Editing a minibinder against 4a-hydroxytetrahydrobiopterin dehydratase

The target is 4a-hydroxytetrahydrobiopterin dehydratase from Gammaproteobacteria.

Target sequence: MECSPDGWSEELKGGVRVLTRTFEFANFAQAMAFAVHVGEAADAADHHPEINVSWGKVRVDWWSHDANGVTSRDIALAETTNRLYY

Starting binder sequence: SRFLAELRAAFRRMAELLARRGDLRIVEADEEALRYRFRSRDGWYMNISLVDAEIDEAIERGDPEIVRANYPEEEVRNTLRLLEQ

A model of the two together, with the target as the first chain:
């Protein structure tokens, strides 16, 4: 049985399946530092999510544009994103 | 108001520091809404928003009391310090 990574769910954004999770932090500074780390991991993988930083929260959406949805690469990067959080 | 003007300047500075630190280009800037969008050379995006939807209206009409209650000066200063690193 295959599952989404822990804490992630699938949503439709404009008809496209995306893998999304919102991470929580004590303040904006911690949220921003995390978002920067996610961006660095995305650069290293040459595959990029949408990242939204707000007060104490970072929402990360992974999907593959050429597949019009979520692939195993997106799932792997969602798992990497989890490891940056803990 | 003076506080809101100072907060907008701080957000602008945060956006500039983030762009330099992450080798990002600011592709949209809405200084009044405290919202910036960045793009790396490889195409990733980051939206900076220091407000939630419930106080966006307060930002737009320039109501500093609601904004000050939600964004203490120390937290804004700490964020700038992190980005300066």
């Amino acid at each position: 049985m295959e599952c989404s990574p822990d804490g992630w769910s699938e949503e439709l954004k404009g008809g496209v399946r995306v893998l999304t999770r919102t991470f929580e932090f004590a303040n904006f500074a911690q949220a921003m530092a995390f978002a920067v780390h996610v961006g660095e991991a995305a650069d290293a993988a040459d595959h990029h999510p949408e990242i939204n930083v707000s007060w104490g929260k970072v929402r990360v959406d992974w999907w593959s544009h050429d597949a019009n949805g979520v692939t195993s690469r997106d799932i792997a990067l969602a798992e990497t994103t989890n490891r940056l959080y803990y | 108001s003076r506080f809101l003007a100072e907060l907008r300047a701080a957000f602008r500075r945060m956006a500039e520091l983030l762009a330099r630190r992450g080798d990002l280009r600011i592709v949209e800037a809405d200084e009044e809404a405290l919202r910036y969008r960045f793009r790396s050379r490889d195409g990733w995006y980051m939206n900076i928003s220091l407000v939630d939807a419930e106080i966006d209206e307060a930002i737009e009409r320039g109501d500093p009391e609601i904004v000050r209650a939600n964004y203490p000066e120390e937290e804004v200063r700490n964020t700038l310090r992190l980005l300066e690193q």

Every structure described here, and every gain, loss or lack of change in binding, is computed rather than measured.

What happens to binding when the binder carries D42R? It probably stays level. The binder's Asp42 sits in a loop, where it makes a backbone hydrogen bond to the target's His48 but lies near the like-charged Asp43. Arginine trades these contacts for a salt bridge with the target's Asp46. The better charge match brings no net advantage, and the starting design remains the baseline.

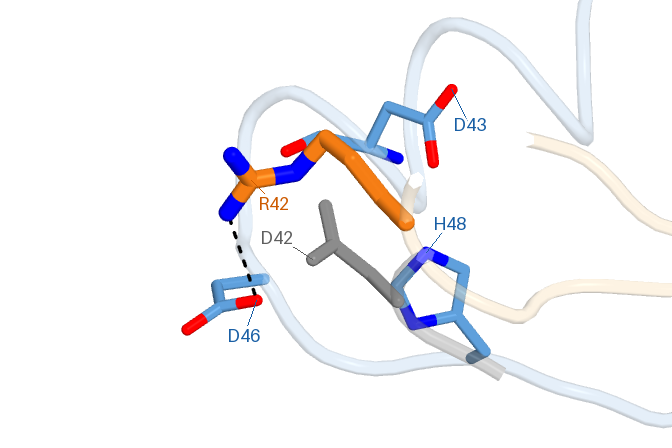
D42R, with the old side chain in gray, the new one in orange and the target's Asp43, Asp46 and His48 in blue. These views use one predicted model apiece and draw its polar contacts as dashes; the text goes by what most predictions agree on, which may be fewer bonds.

Is L83K a neutral edit as far as binding goes? No, it is predicted to be detrimental. Leu83, in the binder's fourth helix, only grazes the target's Met32, yet the lysine variant cannot be placed reliably on the target. A charge may be unwelcome beside this nonpolar residue, though no dependable structure shows it. Leu83 stays.

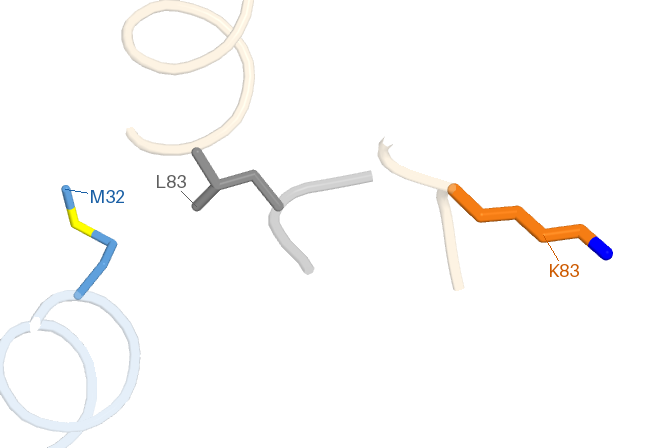
L83K beside the target's Met32, with the variant laid onto the baseline's pose.

Should L18K go into the next round? No; it seems to undermine predicted binding. Leu18, in the binder's first helix, rests against the target's Met32, and with lysine there the binder's placement becomes uncertain. The likely cost is that of putting a charged group, which prefers water, into a hydrophobic contact.

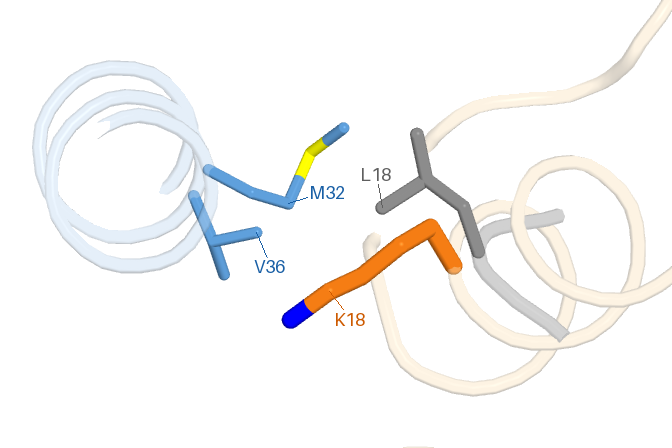
L18K laid onto the baseline's pose, near the target's Met32 and Val36.

Is the D42E variant expected to keep, gain or lose binding? It is likely to keep it. Glutamate lengthens this binder loop residue and preserves its negative charge, which now lies near the target's Asp46 instead of Asp43. One unfavorable neighbor appears to replace another, and the baseline is unchanged.

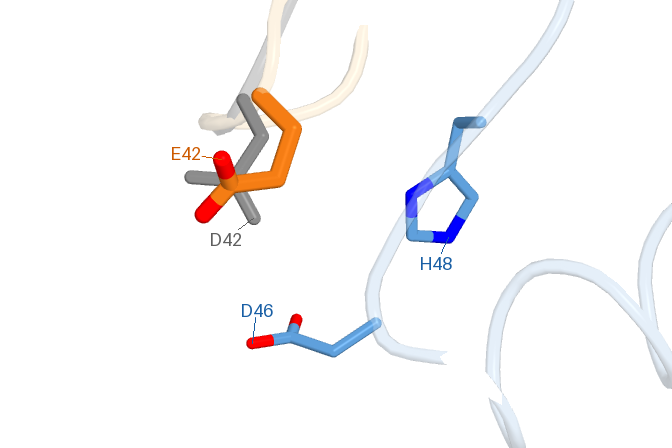
D42E near the target's Asp46 and His48, with the old binder laid onto the new pose.

Does M46V weaken or strengthen the binder's grip? Neither; the modelled grip is essentially unchanged. Met46, in the binder's third strand, reaches the target's Ala35, Ile51 and Val53, whereas the shorter valine reaches only Ile51. Elsewhere, the binder's Glu75 meets the target's Asn27, and the binder's Thr79 gains contact with the target's Met32 and a hydrogen bond to the backbone of Ala29. These gains may offset the lost packing. Met46 is retained.

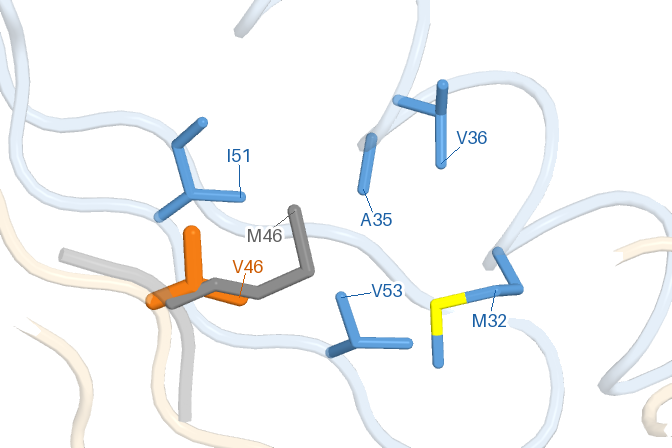
M46V among the target's Met32, Ala35, Val36, Ile51 and Val53.

How does binding respond to N47K? It probably holds steady. The binder's Asn47, also in the third strand, pairs backbone to backbone with the target's Ile51 and Val53. Lysine preserves that pairing, which does not use the side chain, and leans on the target's Asn52. Other contacts come and go, including a loss between the binder's Leu18 and the target's Met32. The edit is set aside.

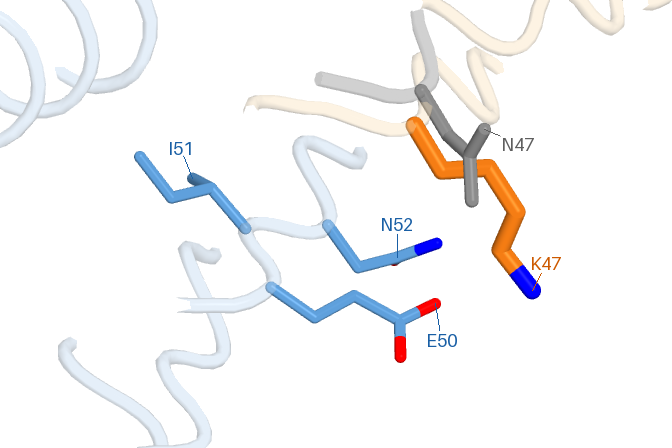
N47K alongside the target's Glu50, Ile51 and Asn52.

Is F11W neutral for binding? Yes, it is predicted to be neutral. Phe11, in the binder's first helix, has no lasting target contact in this baseline, while the larger tryptophan reaches the target's Phe28. The binder also gains a backbone hydrogen bond from Asn70 to the target's Trp55, but its Leu18 leaves the target's Met32 and its Trp44 stops bonding to the target's Asp43. The shifts appear to cancel, and Phe11 stays.

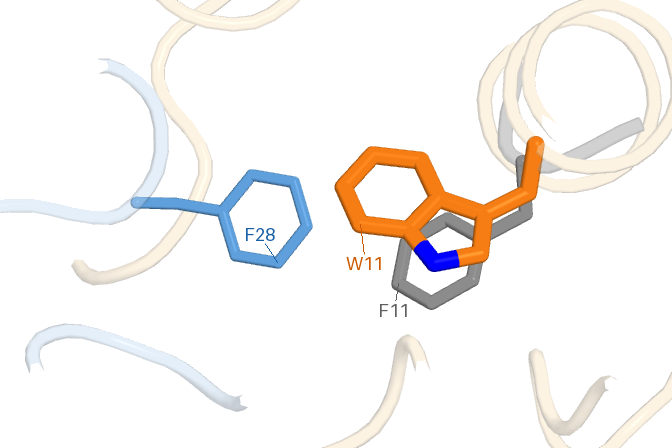
F11W next to the target's Phe28.

Should W44K be taken into the next round? It is optional; predicted binding seems unaffected. Trp44, in the binder's third strand, lies against the target's Gly39, Asp43, His48 and Ile51 and forms a hydrogen bond with Asp43. Lysine keeps only the His48 contact. This suggests that the ring contributes less than its broad footprint implies. The baseline keeps tryptophan.

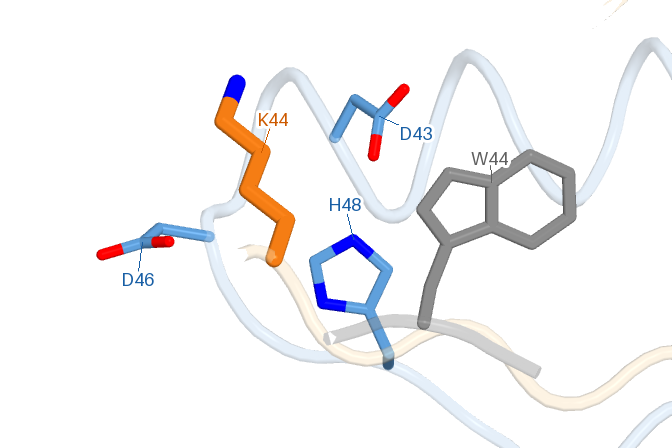
W44K near the target's Asp43, Asp46 and His48, with the old binder laid onto the new pose.

Would the L18I variant keep, gain or lose binding? It is expected to keep it. Isoleucine in the binder's first helix sits against the target's Met32 just as leucine does. Taken with the poorer lysine variant, this suggests that hydrophobic character matters more here than exact branching. Leu18 remains.

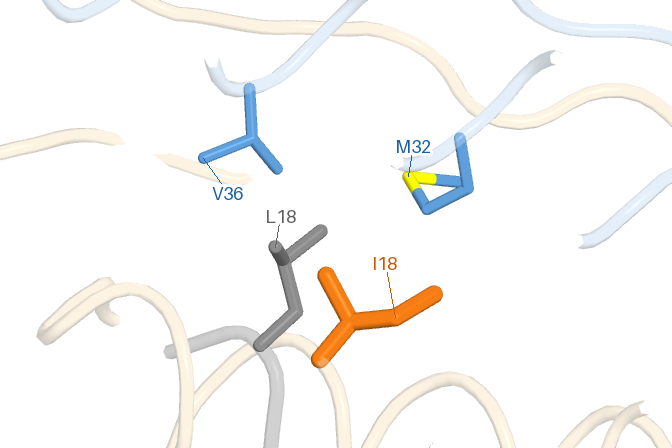
L18I facing the target's Met32 and Val36.

Does D42T loosen or tighten the hold on the target? Neither, according to the prediction. Threonine removes a negative charge from the binder's loop and forms a hydrogen bond with the target's Asp43, formerly a like-charged neighbor. Positive, negative and uncharged side chains all fare alike here, so local charge seems to matter little. Asp42 stays.

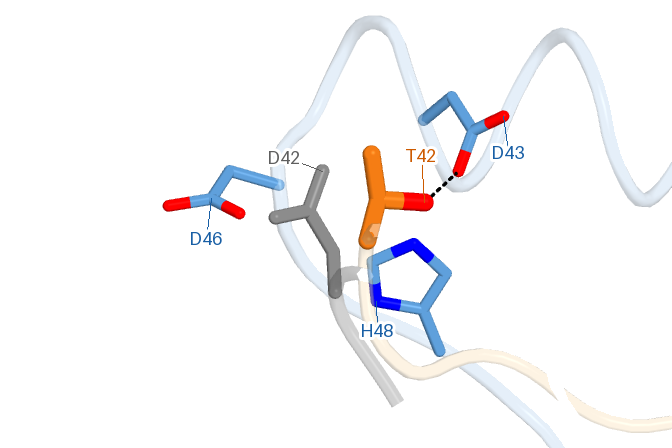
D42T with the target's Asp43, Asp46 and His48.

What becomes of binding with N78S? It probably stays level. Neither asparagine nor serine at this site in the binder's fourth helix keeps contact with the target. Elsewhere, the binder's Arg21 gains a salt bridge to the target's Glu40 and the binder's Tyr71 meets the target's Phe28, while the binder's Glu75 parts from the target's Trp55. The rearrangement gives no net benefit, and the edit is not kept.

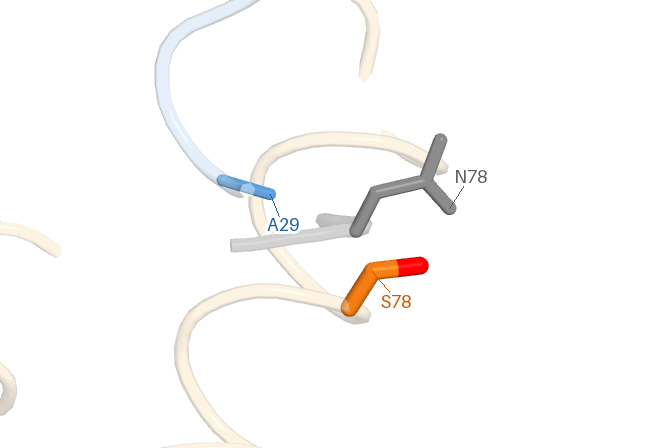
N78S and the target's Ala29.

Is N70R a neutral edit for binding? No, it is predicted to be highly beneficial, and it enters the baseline. Asn70, in the binder's third helix, scarcely reaches the target's Trp55. Arginine lies against that residue and makes a backbone hydrogen bond to it, and its long chain and flat tip are well suited to covering an aromatic ring.

The binder's Tyr45 also gains contact with the target's Glu50, while its Trp44 loses some contacts. The Arg21 salt bridge and the Tyr71 contact from the previous round return, but they, like the backbone bond to Trp55, have already appeared in neutral variants. Side-chain packing on Trp55 is therefore the more plausible source of the gain.

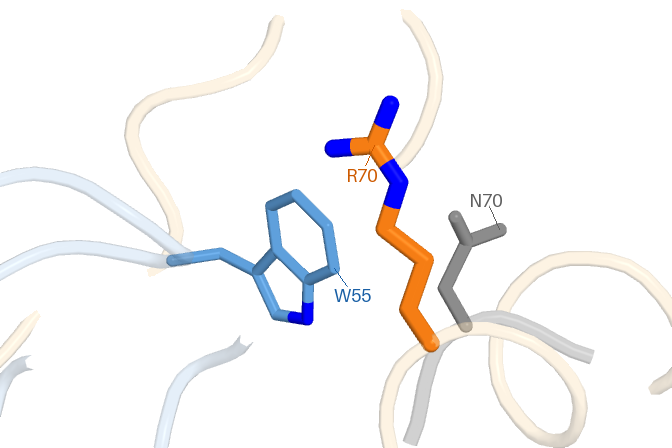
N70R at the target's Trp55, with the old binder laid onto the new pose.

Does M46L belong in the next round? No; it is expected to undermine binding. In this baseline the binder's Met46 touches the target's Ala35 and Ile51, and leucine holds only Ile51. Valine also gave up Ala35 without penalty on the earlier baseline, so that loss alone does not explain the result. Leucine's shape or the changed baseline may matter.

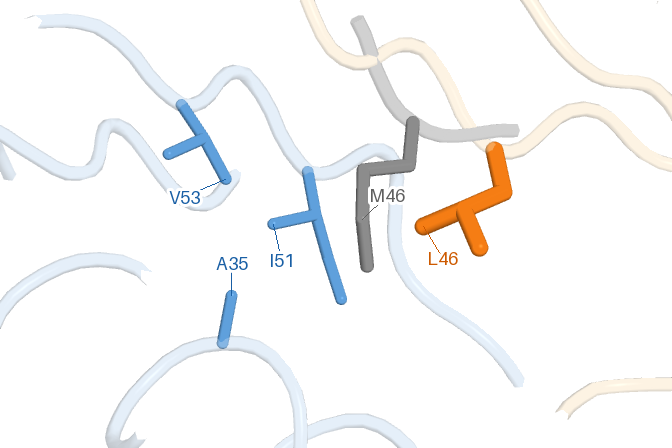
M46L among the target's Ala35, Ile51 and Val53.

Is the R70F variant likely to keep, gain or lose binding? It is predicted to keep it. Phenylalanine in the binder's third helix preserves both the packing and the backbone hydrogen bond with the target's Trp55. The position therefore seems to need a broad side chain against the ring, with positive charge dispensable. Arg70 is carried forward.

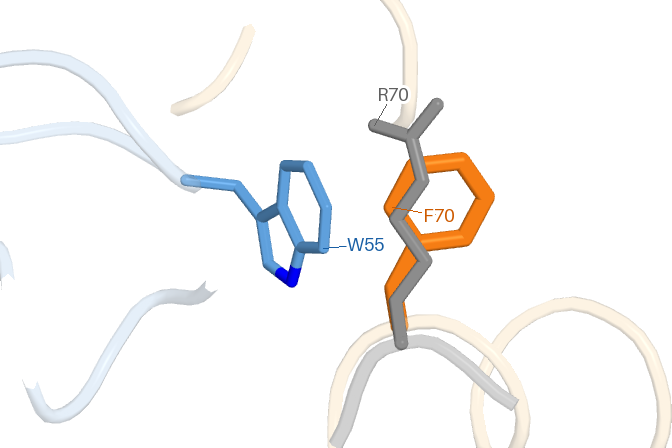
R70F at the target's Trp55.

Does V51G weaken or strengthen the grip on the target? It strengthens the modelled grip and joins the baseline. The binder's Val51, in the loop after the third strand, presses on the target's Ser54, which glycine hardly touches. The binder's Tyr45 and Ile48 also lose contact with the target's Glu50 and Phe28, respectively. These losses do not explain a gain; perhaps glycine lets the loop adopt a less strained shape.

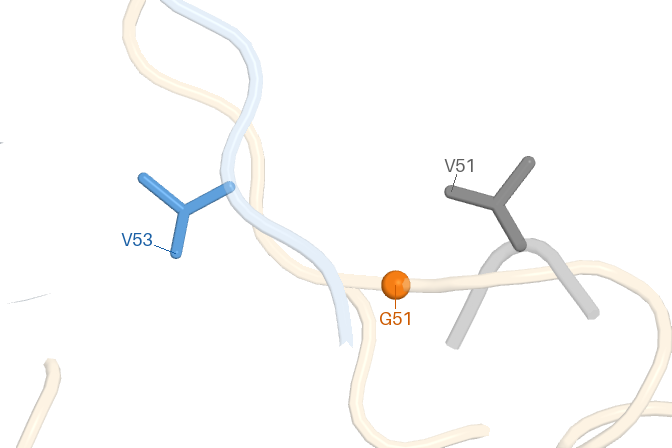
V51G near the target's Val53, with the old binder laid onto the new pose.

What happens to binding when the binder carries R21I? It probably deteriorates sharply. Arg21, in the binder's first helix, lies against the target's Val36 in this baseline and has formed a salt bridge with the target's Glu40 in earlier rounds. Isoleucine makes no stable target contact. It presumably lacks both the reach for Val36 and the charge for Glu40, and Arg21 stays.

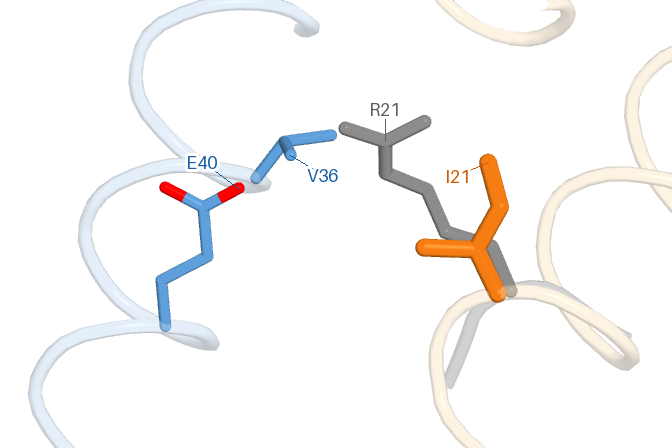
R21I opposite the target's Val36 and Glu40.

Is L50A neutral as far as binding goes? No, it is predicted to be beneficial, and the baseline takes it on. The binder's loop residue Leu50 only brushes the target's Phe28 and Val53, and alanine only brushes Trp55. Nearby, however, the binder's Tyr45 regains the target's Glu50, and its Ile48 settles against the target's Val53. Removing bulk from the loop may help the adjoining strand seat itself.

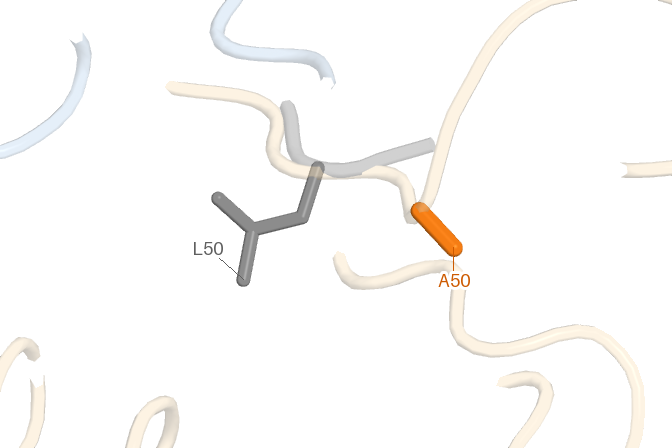
L50A with the old binder laid onto the new pose and no target residue close enough to draw.

Should F11L go forward to the next round? No; it seems to reduce predicted binding. In this baseline the binder's Phe11 does reach the target's Phe28. Leucine reaches it too, but the binder's Ile48 shifts from the target's Val53 to Phe28 and Met32. Since tryptophan was tolerated earlier, a large aromatic side chain may fill this space better than a smaller aliphatic one.

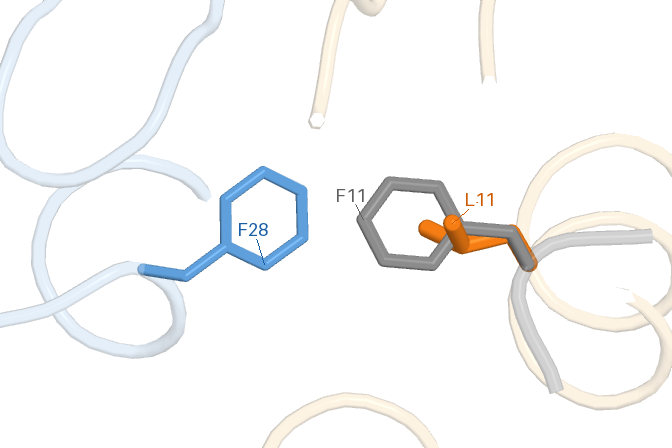
F11L next to the target's Phe28.

Is the G22L variant expected to keep, gain or lose binding? It is likely to gain, and the edit is kept. Gly22, in the binder's first helix, has no side chain to offer and no lasting target contact. Leucine reaches the target's Gly39, where the absence of a side chain leaves room on the helix surface. The binder's Ile48 and Leu82 also pick up the target's Met32 and Ala29, respectively. Both the added packing and leucine's greater preference for helices could contribute.

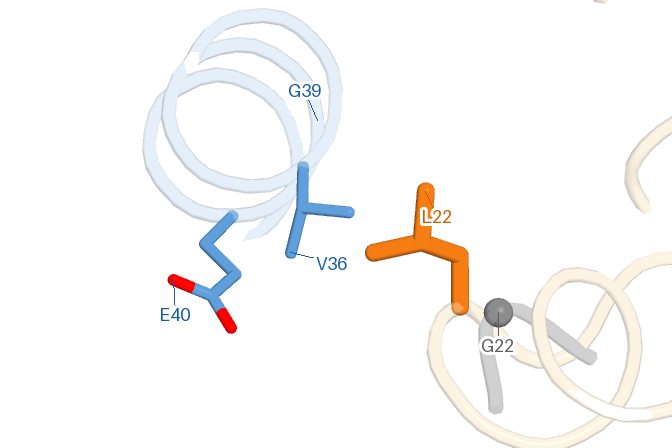
G22L facing the target's Val36, Gly39 and Glu40.

The best design overall carries G22L/L50A/V51G/N70R. It is predicted to bind far better than the start, and its interface is modelled with confidence.

Final binder sequence: SRFLAELRAAFRRMAELLARRLDLRIVEADEEALRYRFRSRDGWYMNISAGDAEIDEAIERGDPEIVRARYPEEEVRNTLRLLEQ

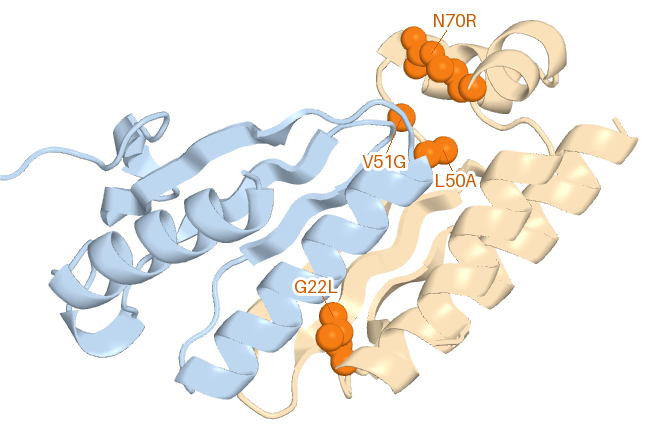
The final complex, with the target in pale blue, the binder in pale orange and the side chains that differ from the start as orange spheres.

The predictions favor a binder that pairs a strand with the target and covers the nonpolar surface beside it. The backbones of the binder's Tyr45, Asn47 and Ser49 bond to the target strand at Ile51 and Val53. The binder's Phe11, Leu18, Ile48, Tyr71, Thr79, Leu82 and Leu83 cover the target helix around Phe28, Ala29 and Met32. On the binder, the preferred side chains are aromatic at position 11, hydrophobic at 18 and 83, and broad at 70, where arginine or phenylalanine can lie on the target's Trp55. Arginine at binder position 21 suits the target's Val36 and Glu40, leucine at 22 suits its Gly39, and small residues do best at binder loop positions 50 and 51.

The predictions argue against lysine at binder positions 18 and 83, near the target's Met32, against leucine at 11 or 46, and most strongly against isoleucine in place of Arg21. They offer little reward for adjusting the charge at binder position 42, even when the edit adds a salt bridge.